Client: The target is an XRE family transcriptional regulator from unclassified Caudoviricetes.

Target sequence: MTKKHNIKIELEEMMWKRRIKSVNQLSKMTGLARTTITRILKGEAEQISFETLEKLCDVLQCDVADLIVRRKDEVS

Starting antibody Fv: VH: EVQLVESGGGLVKPGGSLKLSCAASGFTSKYNWASWVRQSPEKRLEWVATIFSIAGIIYYPDSVKGRFTISRDNAKNTLYLQMSSLRSDDTAIYYCTRYDIKSPDKEYWGQGTILTVSS VL: DIVVTQSPKFMSTSAGDRVSITCKARQDVNGFLNWYQQKPGQSPKLLIYRASTRHTGVPDRFTGSGSGTDFTLTISSVQSEDVADYFCQQEYIDTLTFGAGTKLELK

Co-folded model of the target and the binder:
């Protein structure tokens, strides 16, 4: 699937910054299903609930704006 | 200033039990990892327990599983290690360590408390 | 558990020398490899985490590198205050493991 838009969830980068090593670890920390996290990491999630955002931001200790980013397109 | 202070070490006979404490001051993080790490007389480092501040996440290596229990009291900002069925190869300096998940570049260590298991 | 093997066990060098310590994991640790320094009579202290990121306050002469299973700590110009034991440690899986350590001495 190659859907494209300018909005990205920087979950993999935030996990790296916080020394969080796996989907399984983040799932246990947040209480979110592994499949929910995996879909976000794969870019397959087209919707995200406020509850999911709050759990992620609480555990990652970040703001929503750190996690959901409108990126400038770079075509090269 | 963040300080971690371990206490409760001592001399124990094989098969005995002991509870270690690690009091934190200046550490106010709600979301943090805390661990116990021991160092043998031969200077080998071994991790022995990890707990996350919420969600009941706890990990142990096989070497201590079933004998050691990590716990925490958030109101006292204190980490515990309950040890039972102690053996001579549990003799070590026991360190506590913590870091705030927001600040993984600032990992704190205590000065250690000495456990000696000897007949 | 992921065994990590560290070499050398002992290193004797002169001030100003460039030195390297290697750490080999038995399996891919996806960059979750840390380096610790322990000076005589002190607790261990984190130098490098995530293979190459310096802990707060660590001088630029300490560099972590590597990926997959092979990792290196390099000290570009050894200072007298760098006399210590050095340990690598993986944190990729739920169980953490340390290398056996490298003792760095000055001649």
């Amino acid at each position: 699937m190659t859907k494209k838009h300018n909005i990205k969830i920087e979950l993999e980068e935030m996990m790296w910054k916080r020394r969080i090593k796996s989907v399984n670890q983040l799932s246990k920390m947040t209480g979110l299903a592994r499949t929910t996290i995996t879909r976000i990491l794969k870019g397959e999630a087209e919707q995200i609930s406020f509850e999911t955002l709050e759990k992620l931001c609480d555990v990652l200790q970040c703001d929503v704006a750190d996690l959901i980013v409108r990126r400038k397109d770079e075509v090269s | 200033e963040v300080q971690l202070v371990e206490s409760g070490g001592g001399l124990v006979k094989p098969g005995g039990s002991l509870k270690l404490s690690c009091a934190a001051s200046g550490f106010t993080s709600k979301y943090n990892w805390a661990s116990w790490v021991r160092q043998s007389p031969e200077k080998r480092l071994e991790w022995v327990a990890t707990i996350f501040s919420i969600a009941g996440i706890i990990y142990y290596p096989d070497s201590v599983k079933g004998r050691f229990t990590i716990s925490r009291d958030n109101a006292k900002n204190t980490l515990y290690l309950q040890m039972s069925s102690l053996r001579s190869d549990d003799t070590a300096i026991y360190y506590c360590t913590r870091y705030d998940i927001k600040s993984p570049d600032k990992e704190y260590w205590g000065q250690g408390t000495i456990l000696t298991v000897s007949s | 558990d992921i065994v990590v093997t560290q070499s050398p066990k002992f290193m004797s060098t002169s001030a100003g020398d460039r030195v390297s310590i290697t750490c080999k994991a038995r399996q891919d640790v996806n960059g979750f490899l840390n380096w610790y320094q322990q000076k005589p009579g002190q607790s261990p202290k984190l130098l490098i985490y995530r293979a190459s990121t310096r802990h707060t306050g660590v001088p630029d002469r300490f560099t972590g590198s590597g990926s997959g299973t092979d990792f290196t700590l390099t000290i570009s110009s050894v200072q007298s205050e760098d006399v210590a034991d050095y340990f690598c440690q993986q944190e990729y899986i739920d169980t953490l493991t340390f290398g056996a350590g490298t003792k760095l001495e000055l001649k």

Consultant: All structures and outcomes here are computed rather than measured, with each effect judged by comparing how the predicted interfaces score.

Client: Numbering each chain sequentially, what does heavy-chain Y31L/I101L do?

Consultant: It scores far below the start, which remains the baseline. Heavy-chain Y31, in CDR-H1, lies against target D58, V59 and Q61, while I101, in CDR-H3, meets target R18, I20 and Q61. With the leucines, no reliable binding pose emerges. Both are hydrophobic, so shape may matter, but neither edit can be singled out.

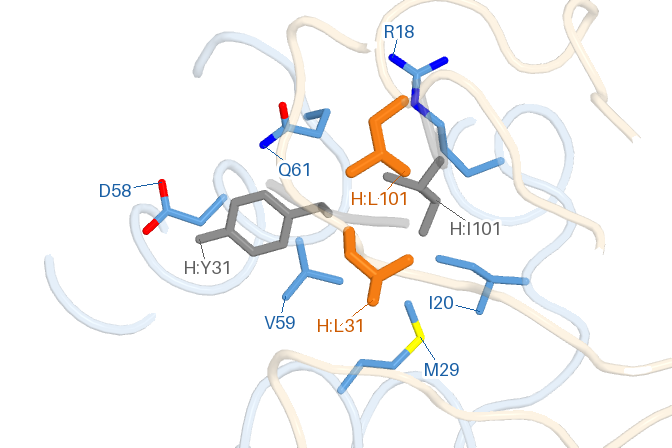
Heavy-chain Y31L/I101L laid onto the baseline pose near target R18, I20, M29, D58, V59 and Q61, with old side chains gray, new ones orange and target residues blue. The close-ups each come from a single predicted structure, whose polar contacts are dashed; the discussion ignores those that don't recur across predictions.

Client: What about light-chain F32G, in CDR-L1?

Consultant: Predicted binding is reduced. The phenylalanine covers target W16, R19, I20 and K21, whereas glycine makes no lasting contact. Heavy-chain I101 also loses target I20 and Q61. Heavy-chain K30 and Y31 gain a salt bridge and a hydrogen bond to target D58, apparently too little to replace the packing.

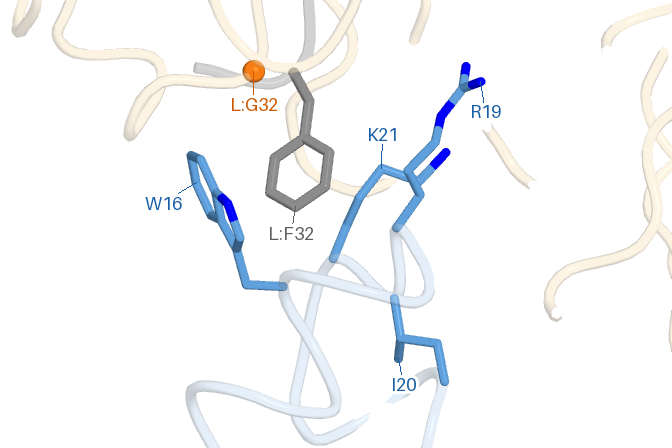
Light-chain F32G beside target W16, R19, I20 and K21.

Client: And heavy-chain I57N with light-chain F32L?

Consultant: That design falls far below the baseline. Heavy-chain I57, in CDR-H2, rests on target K28 and M29, and asparagine makes that spot polar, while leucine removes the light-chain ring beside target W16. Either could hurt, but the complex is too uncertain to show new contacts.

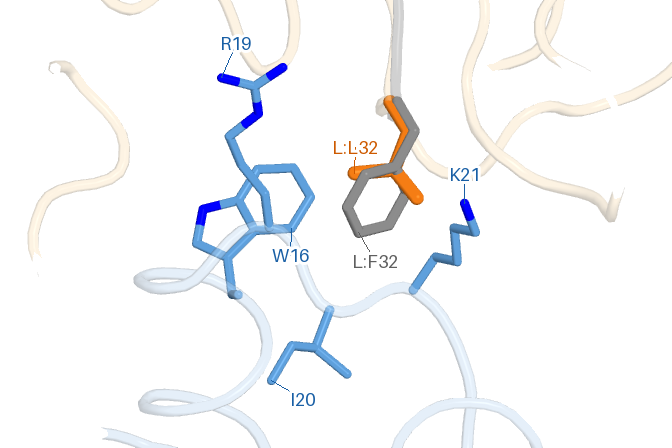
Light-chain F32L laid onto the baseline pose near target W16, R19, I20 and K21.

Client: How does heavy-chain S103D with light-chain Y92K fare?

Consultant: Predicted binding is improved, and both edits enter the baseline. Heavy-chain position 103, in CDR-H3, has no stable target contact before or after, and light-chain position 92, in CDR-L3, only grazes target K21 either way. These contacts do not explain the gain.

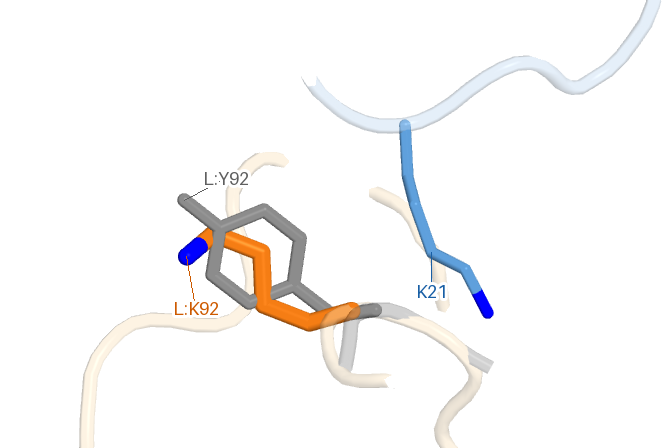
Light-chain Y92K beside target K21.

Client: What happens with heavy-chain E107D and light-chain K92R?

Consultant: The pair scores below the new baseline. Heavy-chain E107, in CDR-H3, forms a salt bridge with target R19, which the shorter aspartate seems unable to reach. The new light-chain arginine hydrogen-bonds to the backbone of target K21, but light-chain E91 loses its own bond there, and other contacts shift. The missing salt bridge is a plausible cause, though it is not isolated.

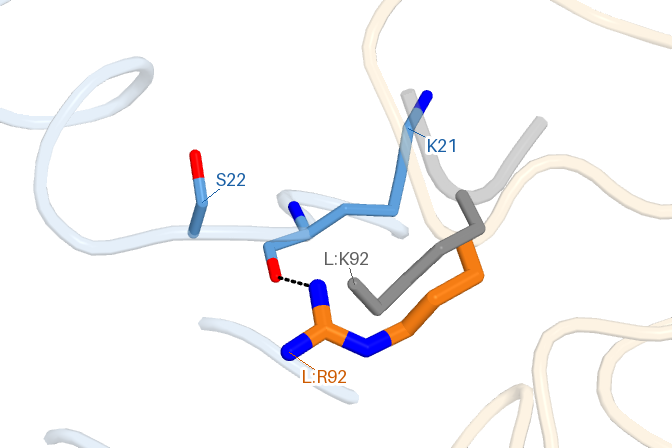
Light-chain K92R beside target K21 and S22.

Client: What about heavy-chain Y59E/Y99Q?

Consultant: Predicted binding is greatly reduced. Heavy-chain Y99, in CDR-H3, presses against target R19, which glutamine hardly reaches, and heavy-chain P104 loses its packing and backbone hydrogen bond to that arginine. In CDR-H2, Y59E gives up only a faint contact with target K28. Aromatic rings suit arginine's flat charged group, so I suspect the disturbance around target R19.

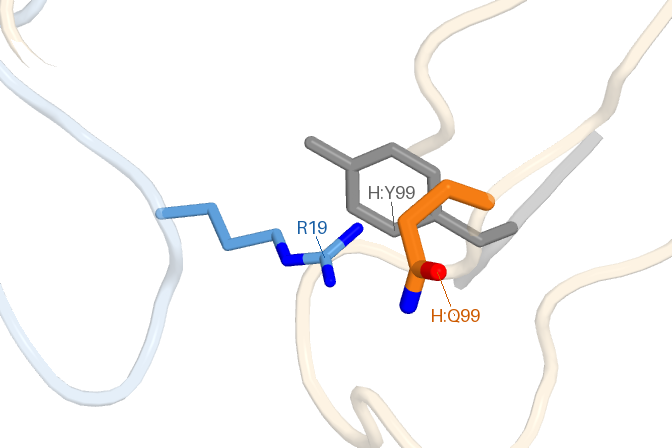
Heavy-chain Y99Q beside target R19.

Client: And heavy-chain I101R with light-chain F32M?

Consultant: This scores far below the baseline. The original side chains both touch target I20 and its neighbors, while the edited antibody cannot be placed with confidence. Arginine brings positive charge near target R18, and methionine replaces a rigid ring with a flexible chain. Both are possible liabilities.

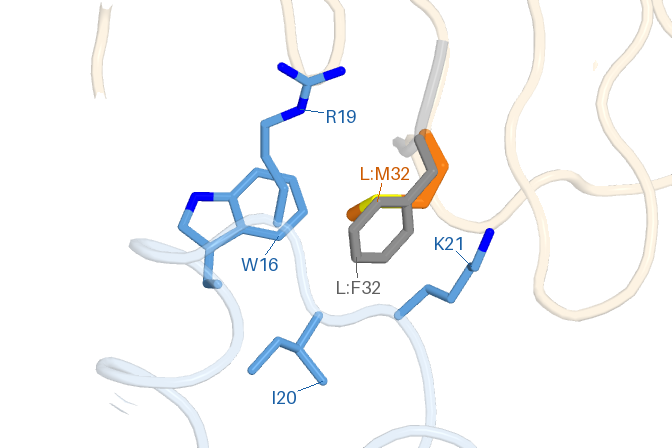
Light-chain F32M laid onto the baseline pose near target W16, R19, I20 and K21.

Client: What does heavy-chain I54P do?

Consultant: It scores above the baseline and is carried forward. Neither isoleucine nor proline holds a target contact at this CDR-H2 position, so contacts offer no explanation. Proline restricts the backbone and might steady the loop that presents heavy-chain F52 and I57 to target M29.

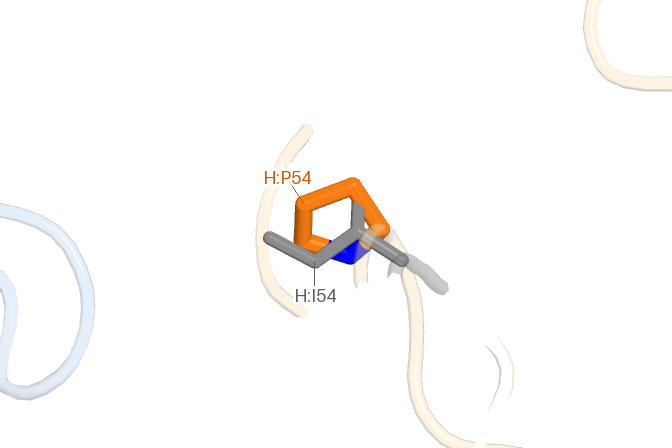
Heavy-chain I54P, with no target residue close enough to be drawn.

Client: How about heavy-chain Y31K with light-chain I93L?

Consultant: Together they reduce predicted binding. The heavy-chain lysine keeps contact with target D58 and Q61 and adds a salt bridge to D58, but loses target V59. Light-chain position 93, in CDR-L3, keeps its backbone hydrogen bond to target K21. The tyrosine's broader packing may be worth more than a charge pair, although the light-chain edit could contribute.

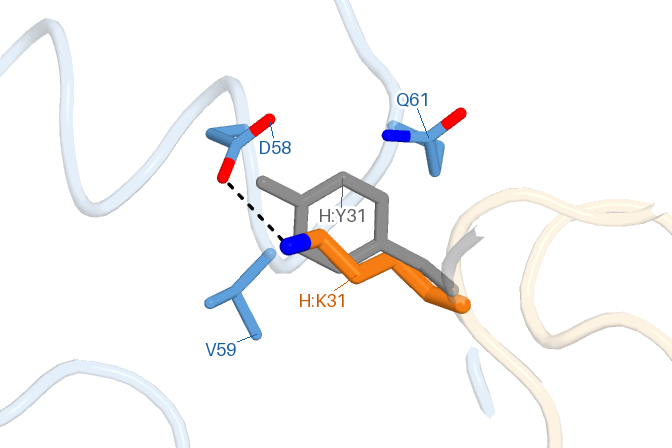
Heavy-chain Y31K beside target D58, V59 and Q61.

Client: What comes of heavy-chain I57Y/I101Y?

Consultant: Predicted binding is sharply reduced. Heavy-chain Y57 keeps target K28 but loses M29, and heavy-chain Y101 trades packing on target I20 for a hydrogen bond to the backbone of target V59. Hydrogen bonds from heavy-chain P104 and light-chain R50 and I93 disappear too, suggesting that the added bulk unsettles the wider interface.

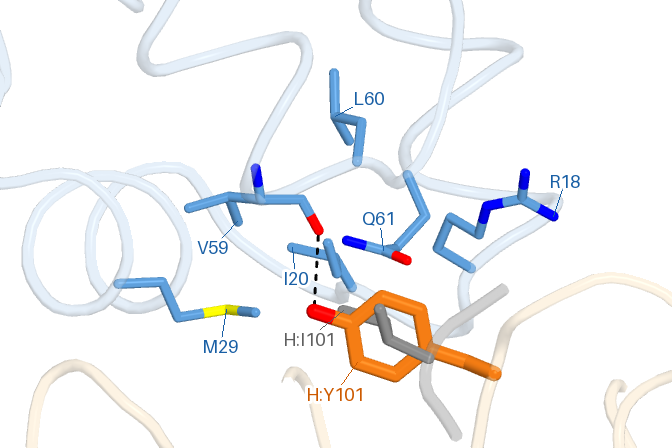
Heavy-chain I101Y among target R18, I20, M29, V59, L60 and Q61.

Client: And heavy-chain I57V/I101V?

Consultant: This design scores above the baseline and replaces it. Heavy-chain V57 keeps target K28 and loses M29. Heavy-chain V101 keeps target R18 and Q61, and touches L60 instead of I20. Valine has isoleucine's branching next to the backbone with one less carbon, which may allow a closer fit, but the credit belongs to the pair.

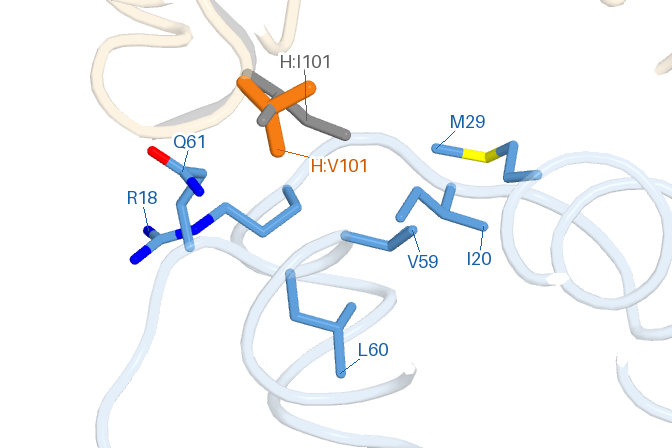
Heavy-chain I101V among target R18, I20, M29, V59, L60 and Q61.

Client: What about heavy-chain Y31L with light-chain Y49F?

Consultant: The result is far below the baseline. Heavy-chain L31 retains target V59 but loses D58 and Q61, and heavy-chain V101 slips off target L60. Light-chain position 49, in the framework, still lies against target R19 without its hydroxyl. The visible losses point toward the leucine, without clearing the other edit.

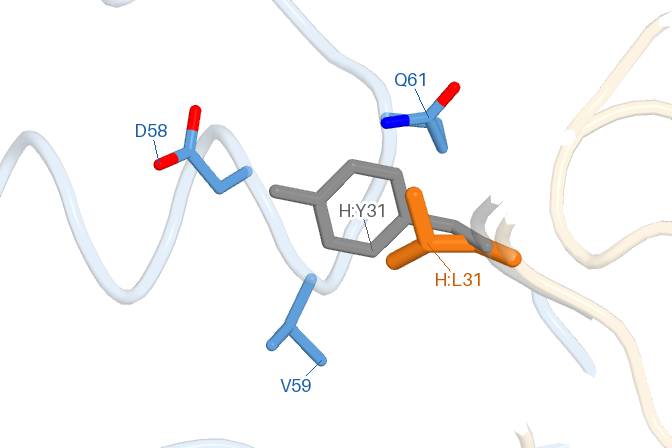
Heavy-chain Y31L beside target D58, V59 and Q61.

Client: How does heavy-chain V101H with light-chain K92E do?

Consultant: Predicted binding is much reduced. Heavy-chain V101 sits among target R18, L60 and Q61, where a larger, more polar histidine may fit poorly. The light-chain edit reverses a charge at the interface edge, near target K21. No dependable pose is available to show what replaces those contacts.

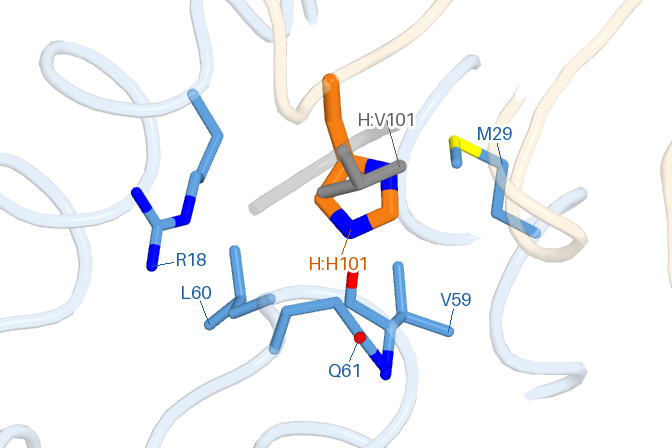
Heavy-chain V101H with target R18, M29, V59, L60 and Q61.

Client: And heavy-chain W33I alone?

Consultant: It scores far below the baseline. This CDR-H1 tryptophan lies across target Q25 and M29, and with isoleucine the prediction finds no convincing arrangement. As the only edit, it accounts for the loss. The broad indole ring probably supplies a surface that a smaller hydrophobic side chain cannot.

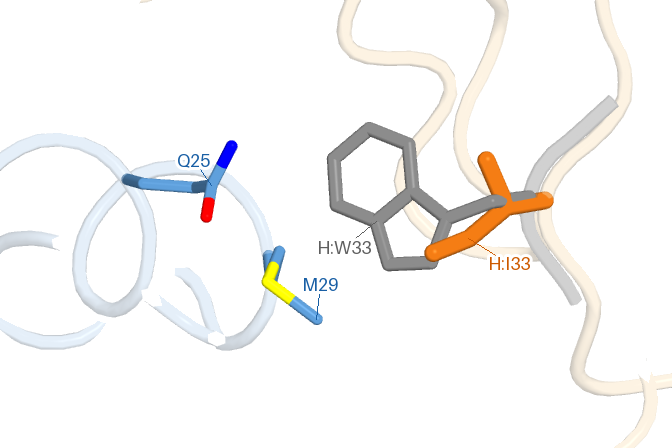
Heavy-chain W33I laid onto the baseline pose near target Q25 and M29.

Client: What does light-chain D94E do?

Consultant: Predicted binding is essentially unchanged, so the baseline keeps aspartate. This CDR-L3 residue skims target K21, N24 and Q25, and glutamate similarly skims S22, N24 and Q25. Light-chain E91 gains packing on target K21 as light-chain I93 loses its backbone hydrogen bond there. This fringe position seems to tolerate a longer acid.

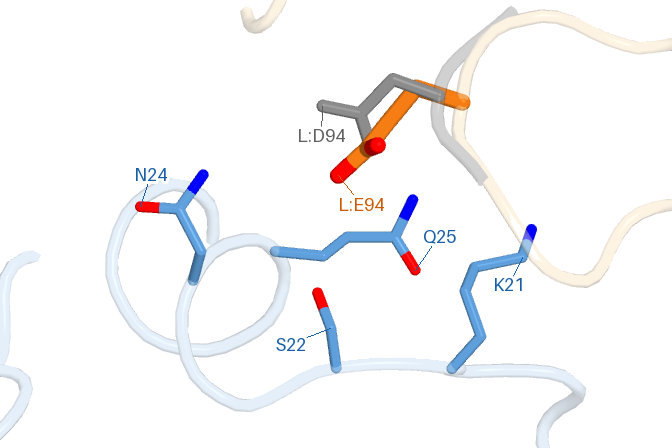
Light-chain D94E near target K21, S22, N24 and Q25.

Client: What about light-chain R50Q/K92D?

Consultant: That scores below the baseline. Light-chain R50, in CDR-L2, hydrogen-bonds to the backbones of target W16 and K17 and lies against both, as well as target R19. The shorter glutamine keeps W16 and R19 but loses K17. Light-chain position 92 still just brushes target K21. Lost reach or the more negative charge could be responsible.

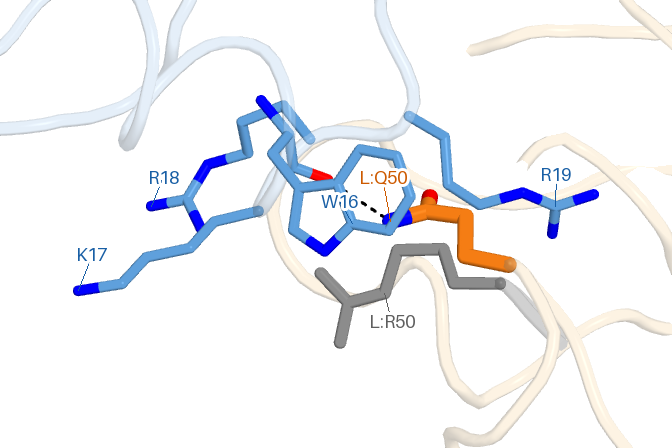
Light-chain R50Q beside target W16, K17, R18 and R19.

Client: And heavy-chain K102E with light-chain D94G?

Consultant: They strongly reduce predicted binding. In the baseline, heavy-chain K102 in CDR-H3 leans on target Q61, and light-chain D94 makes only glancing contacts. The edited complex has no trustworthy pose. Charge reversal or a looser light-chain loop might matter, but those modest contacts do not explain so large a loss.

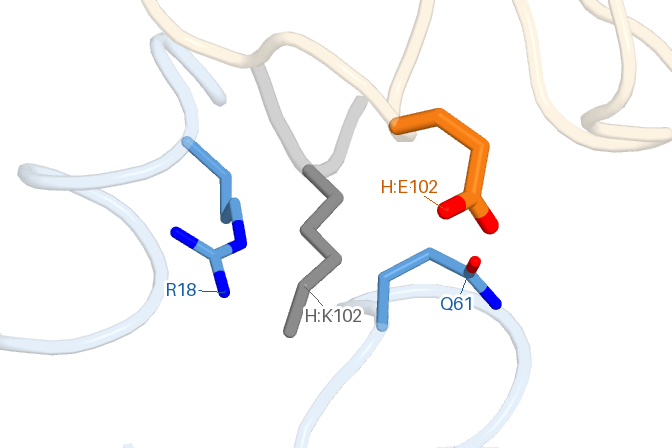
Heavy-chain K102E laid onto the baseline pose near target R18 and Q61.

Client: How does light-chain E91W fare?

Consultant: It lands far below the baseline. This CDR-L3 glutamate forms a salt bridge with target R19. Tryptophan touches that arginine and keeps the backbone hydrogen bond to target K21, but cannot pair with the charge. Light-chain F32 also loses target R19 and I20, and light-chain R50 loses its bond to target K17. Lost charge and crowding probably both contribute.

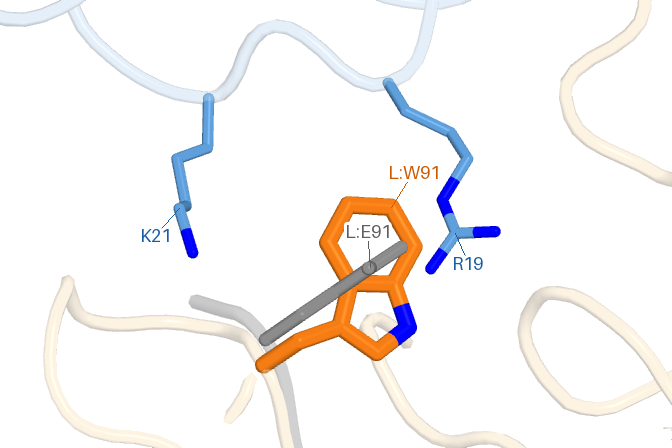
Light-chain E91W beside target R19 and K21.

Client: Which design is best overall?

Consultant: The one carrying heavy-chain I54P/I57V/I101V/S103D and light-chain Y92K. It scores far above the start, and its interface is predicted with confidence.

Its sequence: VH: EVQLVESGGGLVKPGGSLKLSCAASGFTSKYNWASWVRQSPEKRLEWVATIFSPAGVIYYPDSVKGRFTISRDNAKNTLYLQMSSLRSDDTAIYYCTRYDVKDPDKEYWGQGTILTVSS VL: DIVVTQSPKFMSTSAGDRVSITCKARQDVNGFLNWYQQKPGQSPKLLIYRASTRHTGVPDRFTGSGSGTDFTLTISSVQSEDVADYFCQQEKIDTLTFGAGTKLELK

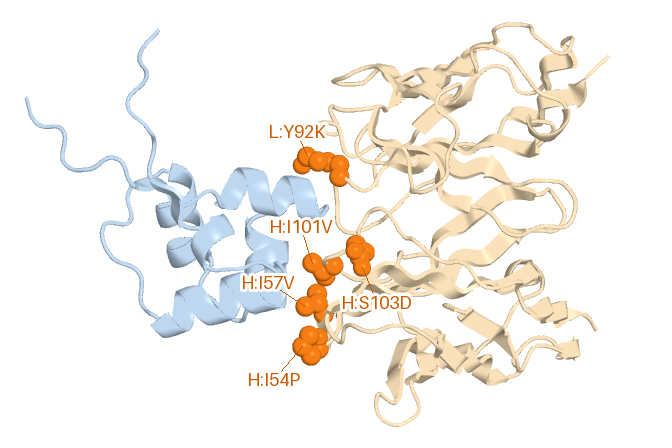
The whole final complex, with the target pale blue, the binder pale orange and side chains that differ from the start as orange spheres.

Client: So what does this target want from a binder?

Consultant: The predictions favor surrounding target R19 with acids and rings. Light-chain E91 and heavy-chain E107 supply salt bridges, heavy-chain Y99 and light-chain F32 and Y49 supply aromatic packing, and heavy-chain P104 adds a backbone hydrogen bond. Nearby, light-chain R50 reaches the backbone of target W16 and K17. Broad aromatic side chains are also favored at heavy-chain W33, over target Q25 and M29, and heavy-chain Y31, over target D58, V59 and Q61. The clearest evidence concerns heavy-chain W33 and light-chain F32 and E91, each edited alone.

At heavy-chain 57 and 101, the favored pair is compact valines. Proline at heavy-chain 54 helps, as does heavy-chain D103 together with light-chain K92, though these make little or no direct contact.

The predictions argue against stripping the contacting rings or shortening or removing the acids around target R19. They also disfavor designs with leucine, arginine, tyrosine or histidine at heavy-chain 101, though each comes with another edit. Avoid giving up established packing just to add a salt bridge or hydrogen bond.